Side-chain requirements for a minibinder against an Acinetobacter SseB domain protein

The binding site on this SseB N-terminal domain-containing protein from Acinetobacter poses a problem of mixed chemistry. Nonpolar side chains lie among acidic ones, on a surface built from helices, strands and loops. A binder has to cover the nonpolar patches while accommodating the charges and backbone groups beside them.

Target sequence: MSNLQQLFVQTQENYELIPDFIDQLLASEIYCLATQDKDKNVEFRILETPEGDQAIPFFIELETIQNDIGVDVEYIALNTRQFFEMTKGATLVLNPTSALSKEFQPEEIKAILEIDQIDSNNLSI

Starting binder, 64 residues: MRLSRSELWELIVEYFREHLRPRVGYEVERYSEDGEEYVRITVEFGRGERPWRLVLDEVGRVRR

A model of the two together, with the target as the first chain:
Amino acid sequence: MSNLQQLFVQTQENYELIPDFIDQLLASEIYCLATQDKDKNVEFRILETPEGDQAIPFFIELETIQNDIGVDVEYIALNTRQFFEMTKGATLVLNPTSALSKEFQPEEIKAILEIDQIDSNNLSI
Amino acid sequence: MRLSRSELWELIVEYFREHLRPRVGYEVERYSEDGEEYVRITVEFGRGERPWRLVLDEVGRVRR
């Protein structure tokens, strides 16, 4: 179990860890079910309800995809910040096949990216 | 309207808490259609009121 995954599980009972988790998540690579064609286009796989509501799944660990879905399913790894920017406006679901998952609303992603921009605009010492 | 950094973090924490989802189940189905093999994954969150279904039929085919 990765350090990021351990921190994610801890947020369930320790809300004070959520900012630390978000910061580490943004700095990490994540895995999503996707294909990339020769023209560099990325196509994400989608979860759907019977009513047609949609969410894009992503995973902290590749092993989760391989264990829960299959070793023969196409995936890509990319930085979380990049993933959030590419999927802006969509609902995202972290670790949908795991015991604990997290649905990220579009408004939530927007706020996370805004915090990230504020922090990057602040001067370091 | 602008939110301060502190107000943004409060919003993020509230959304995070409200949308943590314990899984209640998932199902994997392998099936054949027109000579092709497919995998369908169905995932249920919460108490099963709004199941999500991972649609792999179009791109997640199992190679033979």
């Amino acid at each position: 179990m990765s350090n990021l995954q351990q921190l994610f599980v801890q947020t369930q009972e320790n809300y004070e860890l959520i900012p630390d988790f978000i910061d580490q998540l943004l700095a990490s690579e994540i895995y999503c079910l996707a294909t990339q064609d020769k023209d560099k286009n990325v196509e994400f796989r989608i979860l759907e309800t019977p009513e047609g509501d949609q969410a894009i799944p992503f995973f902290i660990e590749l092993e989760t995809i391989q264990n829960d879905i299959g070793v023969d399913v196409e995936y890509i790894a990319l930085n979380t910040r990049q993933f959030f920017e590419m999927t802006k406006g969509a609902t995202l679901v972290l670790n949908p096949t795991s015991a604990l998952s997290k649905e990220f609303q579009p408004e939530e992603i927007k706020a996370i990216l805004e915090i990230d921009q504020i922090d990057s605009n602040n001067l370091s010492i | 309207m602008r939110l301060s950094r502190s107000e943004l973090w409060e919003l993020i924490v509230e959304y995070f808490r409200e949308h943590l989802r314990p899984r209640v189940g998932y199902e994997v189905e392998r099936y054949s259609e027109d000579g092709e093999e497919y995998v369908r994954i169905t995932v249920e969150f919460g108490r099963g009121e709004r199941p999500w279904r991972l649609v792999l039929d179009e791109v997640g085919r199992v190679r033979r």

All structures and effects described here are computed predictions, plausible but not verified by measurement.

In the starting complex, the binder's first helix lies against the target's helices, its first strand pairs with the target backbone around S101, and its fourth strand runs beside target L47 and E48. Every substitution is in the binder. Each mutant is made from, and compared with, the best design so far, called the baseline.

The predicted binding outcome for V59E, relative to the baseline, is a wash. The valine, on the fourth strand, has no stable target contact, and the glutamate only grazes target R45. The opposite charges apparently meet too loosely to matter, and the substitution is not kept.

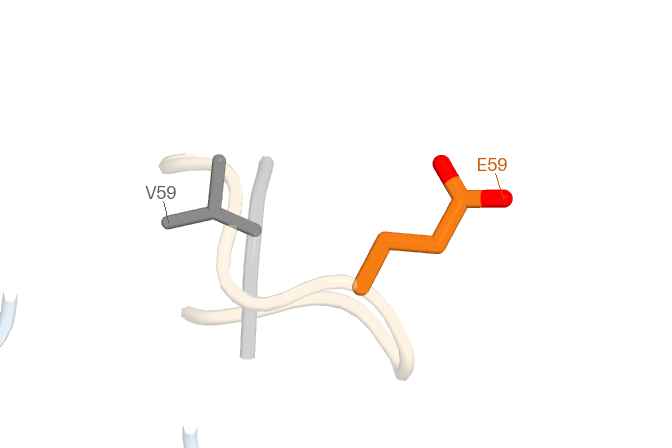
V59E, with the old binder overlaid on the new pose and no target residue near enough to draw; close-ups show old side chains in gray, new ones in orange and target residues in blue. The close-ups each come from a single predicted structure, whose polar contacts are dashed; the text counts only contacts that most of the models share.

Under R5V, predicted binding is unaffected. This position in the first helix trades a salt bridge with target D119 for nonpolar contact with target I118. Either the two are of similar value or neither contributes much. R5 stays.

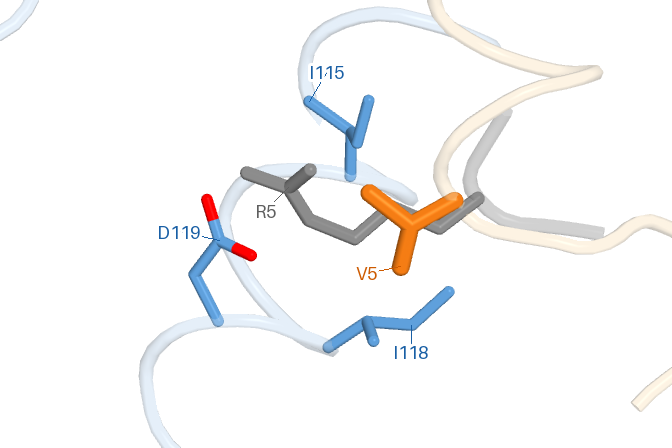
R5V with target I115, I118 and D119.

The model indicates that R21N+L54M+V62Y leaves the interface about as strong as before. On the first strand, N21 loses the salt bridge to target E103 but retains the hydrogen bonds to target S101. M54 keeps contact with target L47 and loses L33, while Y62, in a loop, only brushes target V73. None is adopted.

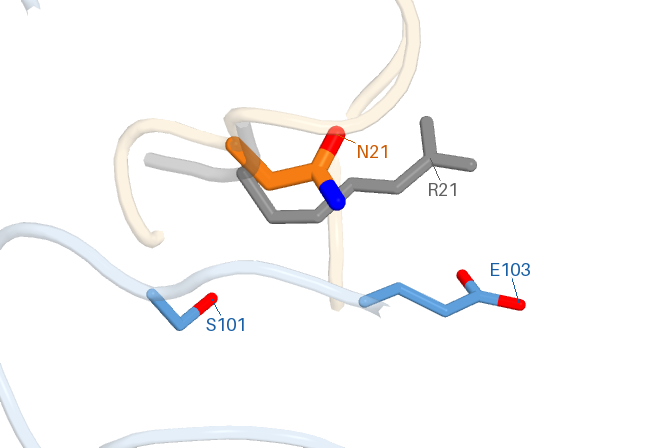
R21N with target S101 and E103.

R5S+V13I is best described as neutral for predicted binding. Serine gives up the salt bridge to target D119 and sits at the margin of target I115 and I118, again suggesting that the bridge is dispensable. Farther along the helix, I13 meets target I18 and P19 just as valine does. The baseline stands.

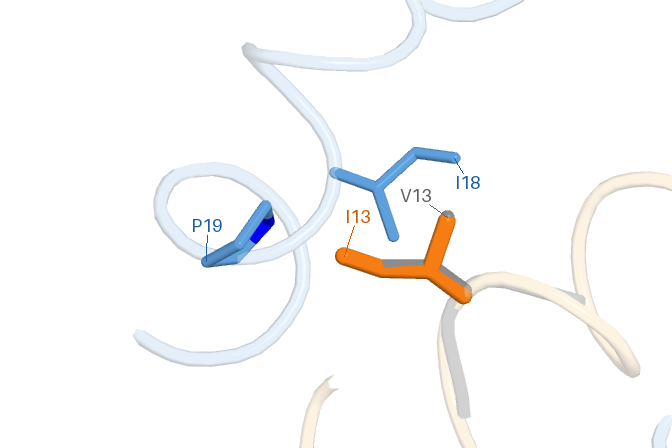
V13I with target I18 and P19.

In short, F16V+L54D is predicted to weaken binding. The mutant cannot be placed reliably on the target, so its contacts are unknown. In the baseline, helical F16 fills a largely nonpolar pocket of target F8, T11, I18, F21, I22 and K102, and L54 covers target L33 and L47. Valine would underfill the pocket, and aspartate would put a charge against leucines. Either could explain the loss, and both are rejected.

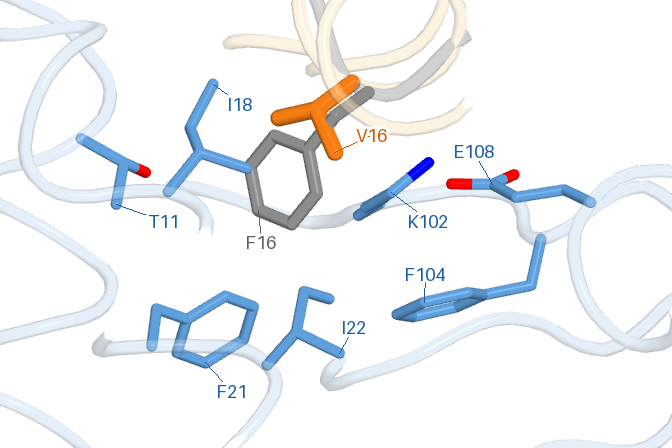
F16V with target T11, I18, F21, I22, K102, F104 and E108.

Against the baseline, the computed outcome for R17T is a draw. Threonine rests against target Y15 as arginine does, so this helical contact seems not to need a long, charged side chain. Binder V13 loses touch with target P19. The substitution is set aside.

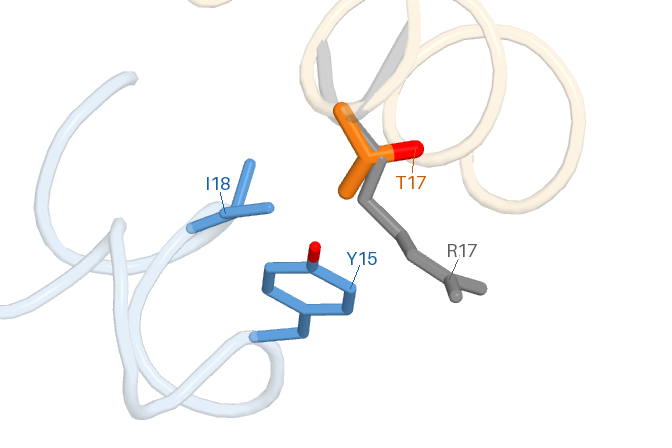
R17T with target Y15 and I18.

With R21T+R53M+V55I, expected binding is essentially unchanged. T21 loses the salt bridge to target E103 and one hydrogen bond to target S101, but their backbone pairing persists, as does that of position 53 with target E48. I55 loses valine's faint contact with target I46 and E48. Main-chain pairing can survive a change of side chain, which may explain the tolerance. None is retained.

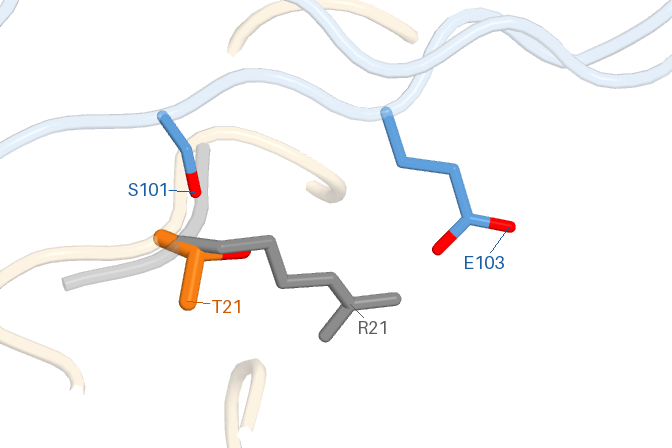
R21T with target S101 and E103.

According to the model, G60I strengthens the interface. The loop glycine has no side chain and no persistent contact, whereas isoleucine lies against target R45. The gain probably comes from covering the arginine's aliphatic stem, although a branched residue may also restrain the loop. This mutant becomes the baseline.

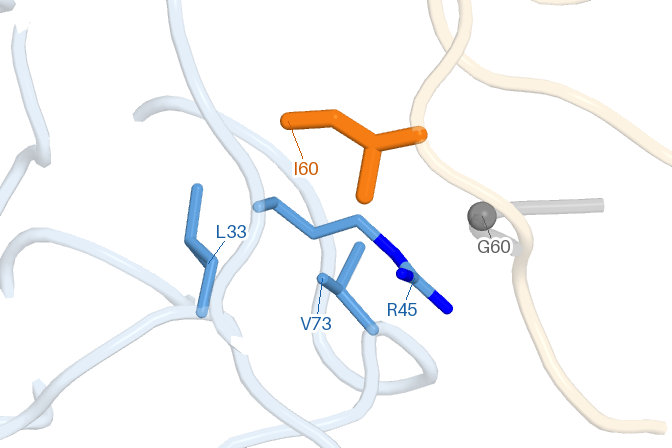
G60I with target L33, R45 and V73.

L20T+F45L+L54Y counts as a predicted winner for binding. T20 preserves leucine's contacts with target F8, Q12, L100 and K102. On the third strand, L45 reaches target V93 as well as P96. Y54 gives up target V93 but spreads across L47, E48, T49 and A55 and hydrogen-bonds to target E103. Elsewhere, binder V13 loses target P19, and binder Y15 and R21 lose hydrogen bonds to target K102 and S101, respectively. A ring with a polar tip plausibly suits the mixed surface at 54, but its effect is not isolated. All three are carried forward.

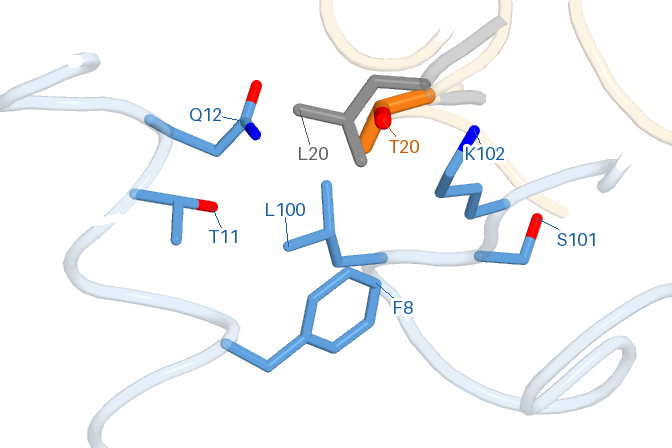
L20T with target F8, T11, Q12, L100, S101 and K102.

For R17V+V24I+Y26H, the summary is little or no change in predicted binding. V17 maintains contact with target Y15. On the second strand, I24 loses target T97 and S98, while H26 exchanges tyrosine's hydrogen bond to target D68 for one to the backbone of T97. These changes may offset one another, and the baseline is unaltered.

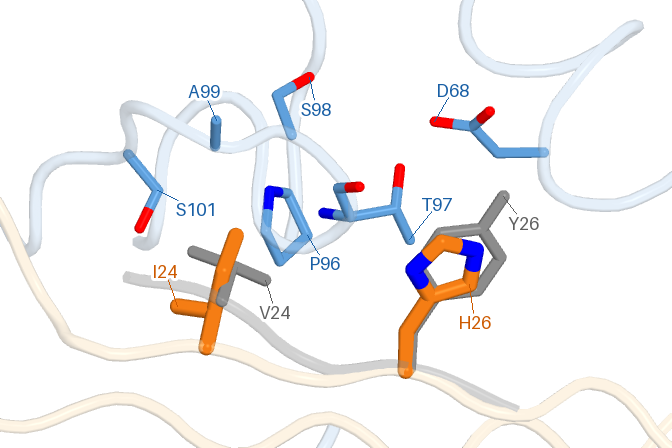
Y26H and V24I with target D68, P96, T97, S98, A99 and S101.

Relative to the baseline, H19Y+W52R yields a predicted gain in binding. At the end of the first helix, Y19 keeps histidine's backbone hydrogen bond to target E103 and its contacts with E103 and Q105. W52, which in this baseline touches only target D53, becomes an arginine with no consistent partner. Binder R23 gains contact with target A99, and binder R30 a hydrogen bond to the backbone of target I69. The contacts at the substituted positions do not explain the gain, though positive charge may suit the acidic surroundings. Both substitutions are kept.

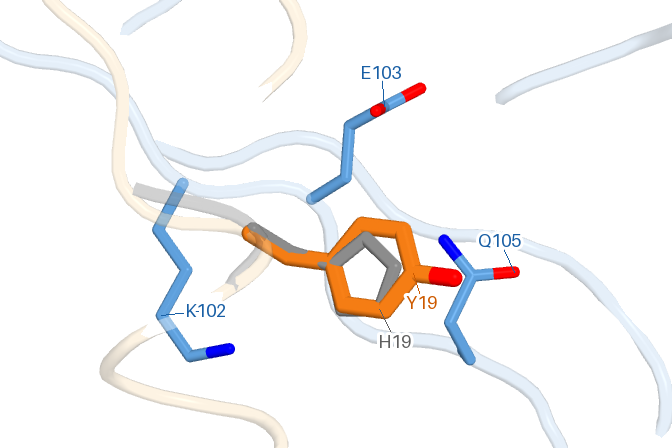
H19Y with target K102, E103 and Q105.

Under V13E, modelled binding holds steady. Glutamate touches target I18 as valine does, and binder Y26 picks up a hydrogen bond to the backbone of target D68. Position 13 is probably exposed enough for a charge to remain solvated. V13 stays.

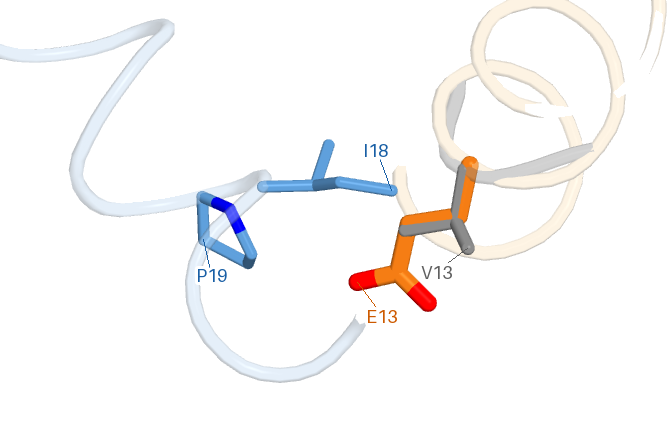
V13E with target I18 and P19.

The model predicts that I12T+Y19V+Y54F weakens the interface. In the first helix, T12 retains target I112 but loses A111 and I115, and V19 keeps only its backbone bond to target E103. F54, lacking the hydroxyl, stays against target T49 but no longer reaches E103. Binder R30 loses its bond to target I69, and new contacts with target I118, P19 and D68 do not compensate. Each substitution trims a contacting side chain, so reduced coverage is a likely cause, though the blame cannot be divided. All are discarded.

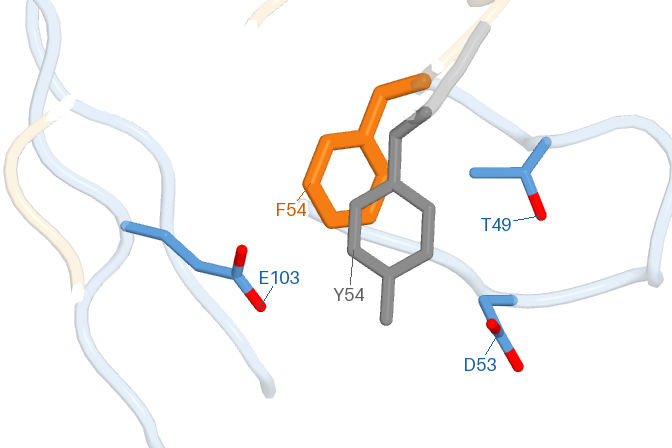
Y54F with target T49, D53 and E103.

V13R can be called neutral for expected binding. Arginine also contacts target I18, while binder R23 loses its hold on target S98. Tolerance of either charge supports the view that position 13 lies at the rim of the interface. The baseline remains.

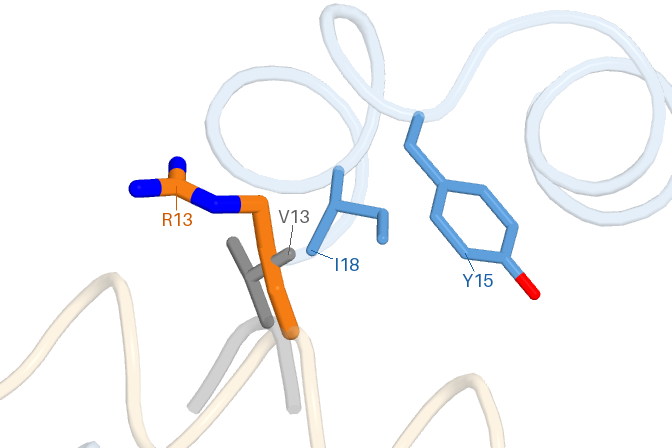
V13R with target Y15 and I18.

The brief verdict on R2E+L56R is weaker predicted binding. Near the N-terminus, E2 loses arginine's glancing contact with target E114. On the fourth strand, R56 lies more fully against target L47 than leucine does. Placing a charge beside that nonpolar residue may be costly, as may bringing glutamate toward an acidic helix, but the contacts do not settle the cause. Neither is kept.

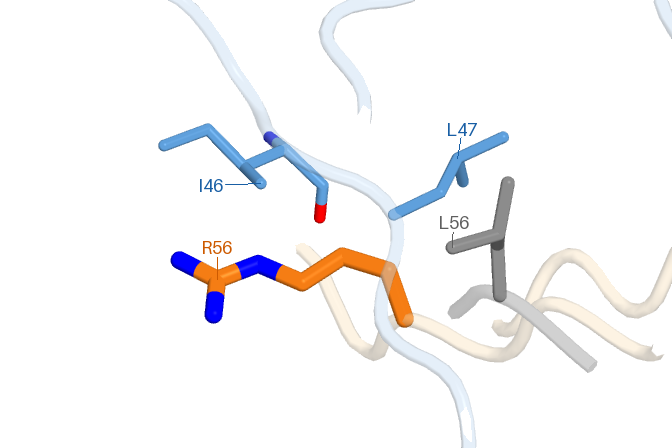
L56R with target I46 and L47, the old binder overlaid on the new pose.

The computed outcome for R2F+D57N+R63F is a tie with the baseline. F2 has no lasting contact, and N57 shifts a marginal contact from target I46 to L47 and E48. Near the C-terminus, F63 rests against target E74, whereas arginine only skims target D72. These contacts appear too peripheral to matter, and the mutant is dropped.

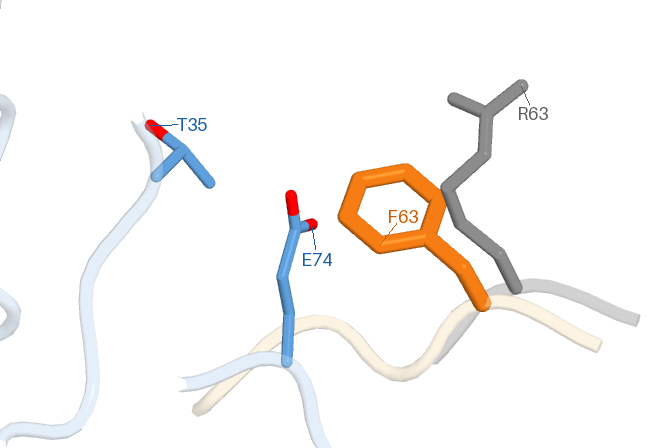
R63F with target T35 and E74.

With R23L+Y26K, predicted binding is better. In the loop after the first strand, L23 forfeits hydrogen bonds to the backbone of target T97 and S98, but still covers S98 and A99 and pairs with the A99 backbone. K26 replaces tyrosine's by now tenuous contacts with a salt bridge to target D68 and a hydrogen bond to the T97 backbone. Binder R21, L56 and E58 gain contact with target E103, L33 and V73, respectively, while binder R30 loses a salt bridge to target D72 and binder V43 leaves target P96. Lysine's flexible, charged arm seems well matched to this polar patch, although it is not tested alone. Both enter the baseline.

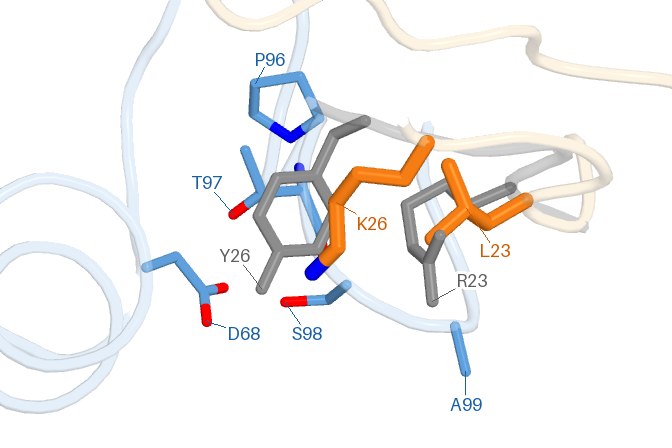
R23L and Y26K with target D68, P96, T97, S98 and A99.

In the model, I41V+E58V+V59K strengthens the interface. On the third strand, V41 draws back from target I69, only grazing it, D68 and T97. V58 surrenders glutamate's salt bridge to target R45 but keeps contact with target I69 and V73, and K59 just skims V73. Binder R61 now pairs with the backbone of target D72 and touches E74. Binder L56 moves from target L47 to R45, and binder T20 loses target Q12. Removing acid from beside nonpolar residues may let this segment settle closer, but no single substitution can be credited. All three are retained.

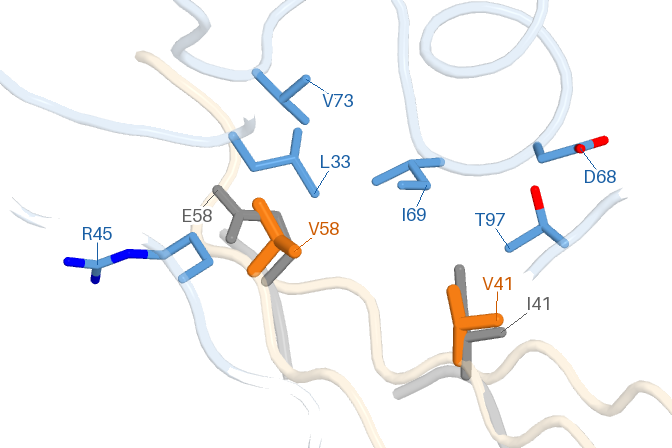
E58V and I41V with target L33, R45, D68, I69, V73 and T97.

The best design overall carries H19Y+L20T+R23L+Y26K+I41V+F45L+W52R+L54Y+E58V+V59K+G60I. Its interface is modelled with confidence, and its predicted binding is far better than that of the starting design.

Final sequence: MRLSRSELWELIVEYFREYTRPLVGKEVERYSEDGEEYVRVTVELGRGERPRRYVLDVKIRVRR

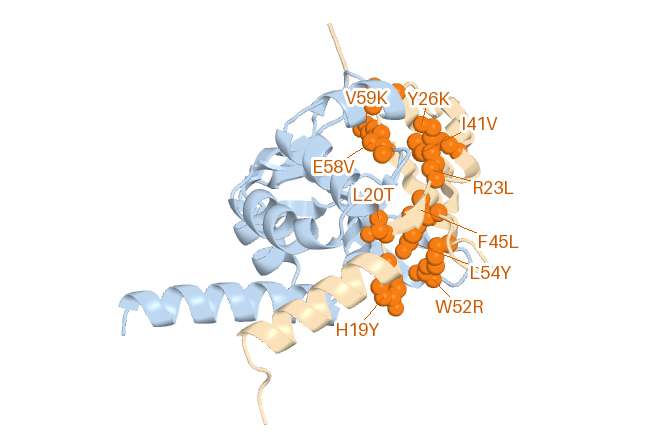
The whole final complex, with the target in pale blue, the binder in pale orange and side chains that differ from the start as orange spheres.

The predictions favor a binder whose first helix presents a nonpolar face, with F16 filling the pocket around target F8, F21 and I22, and L8, W9 and I12 covering the stretch from target A111 to I115. They also favor continued backbone pairing, from binder positions 19, 21 and 23 to target E103, S101 and A99, and from 55 and 61 to target E48 and D72.

Around this core, the preferred design places tyrosines at 19 and 54 beside target E103, and positive side chains near acids: K26 at target D68, and R52, which in the final complex forms salt bridges with target D53 and E103. Aliphatic side chains at 56, 58 and 60 line the target region that includes L33, R45, I69, D72 and V73. Only G60I improves predicted binding as a lone substitution; the others are supported in combination.

Positions 5, 13 and 17 accept varied side chains, and the salt bridges from 5 and 21 appear optional. The predictions argue against shrinking the side chains at 12, 16 and 19, placing a charge at 54 or 56, introducing acid at 2, or removing the hydroxyl of Y54, though each of these cautions rests on a mutant with more than one substitution.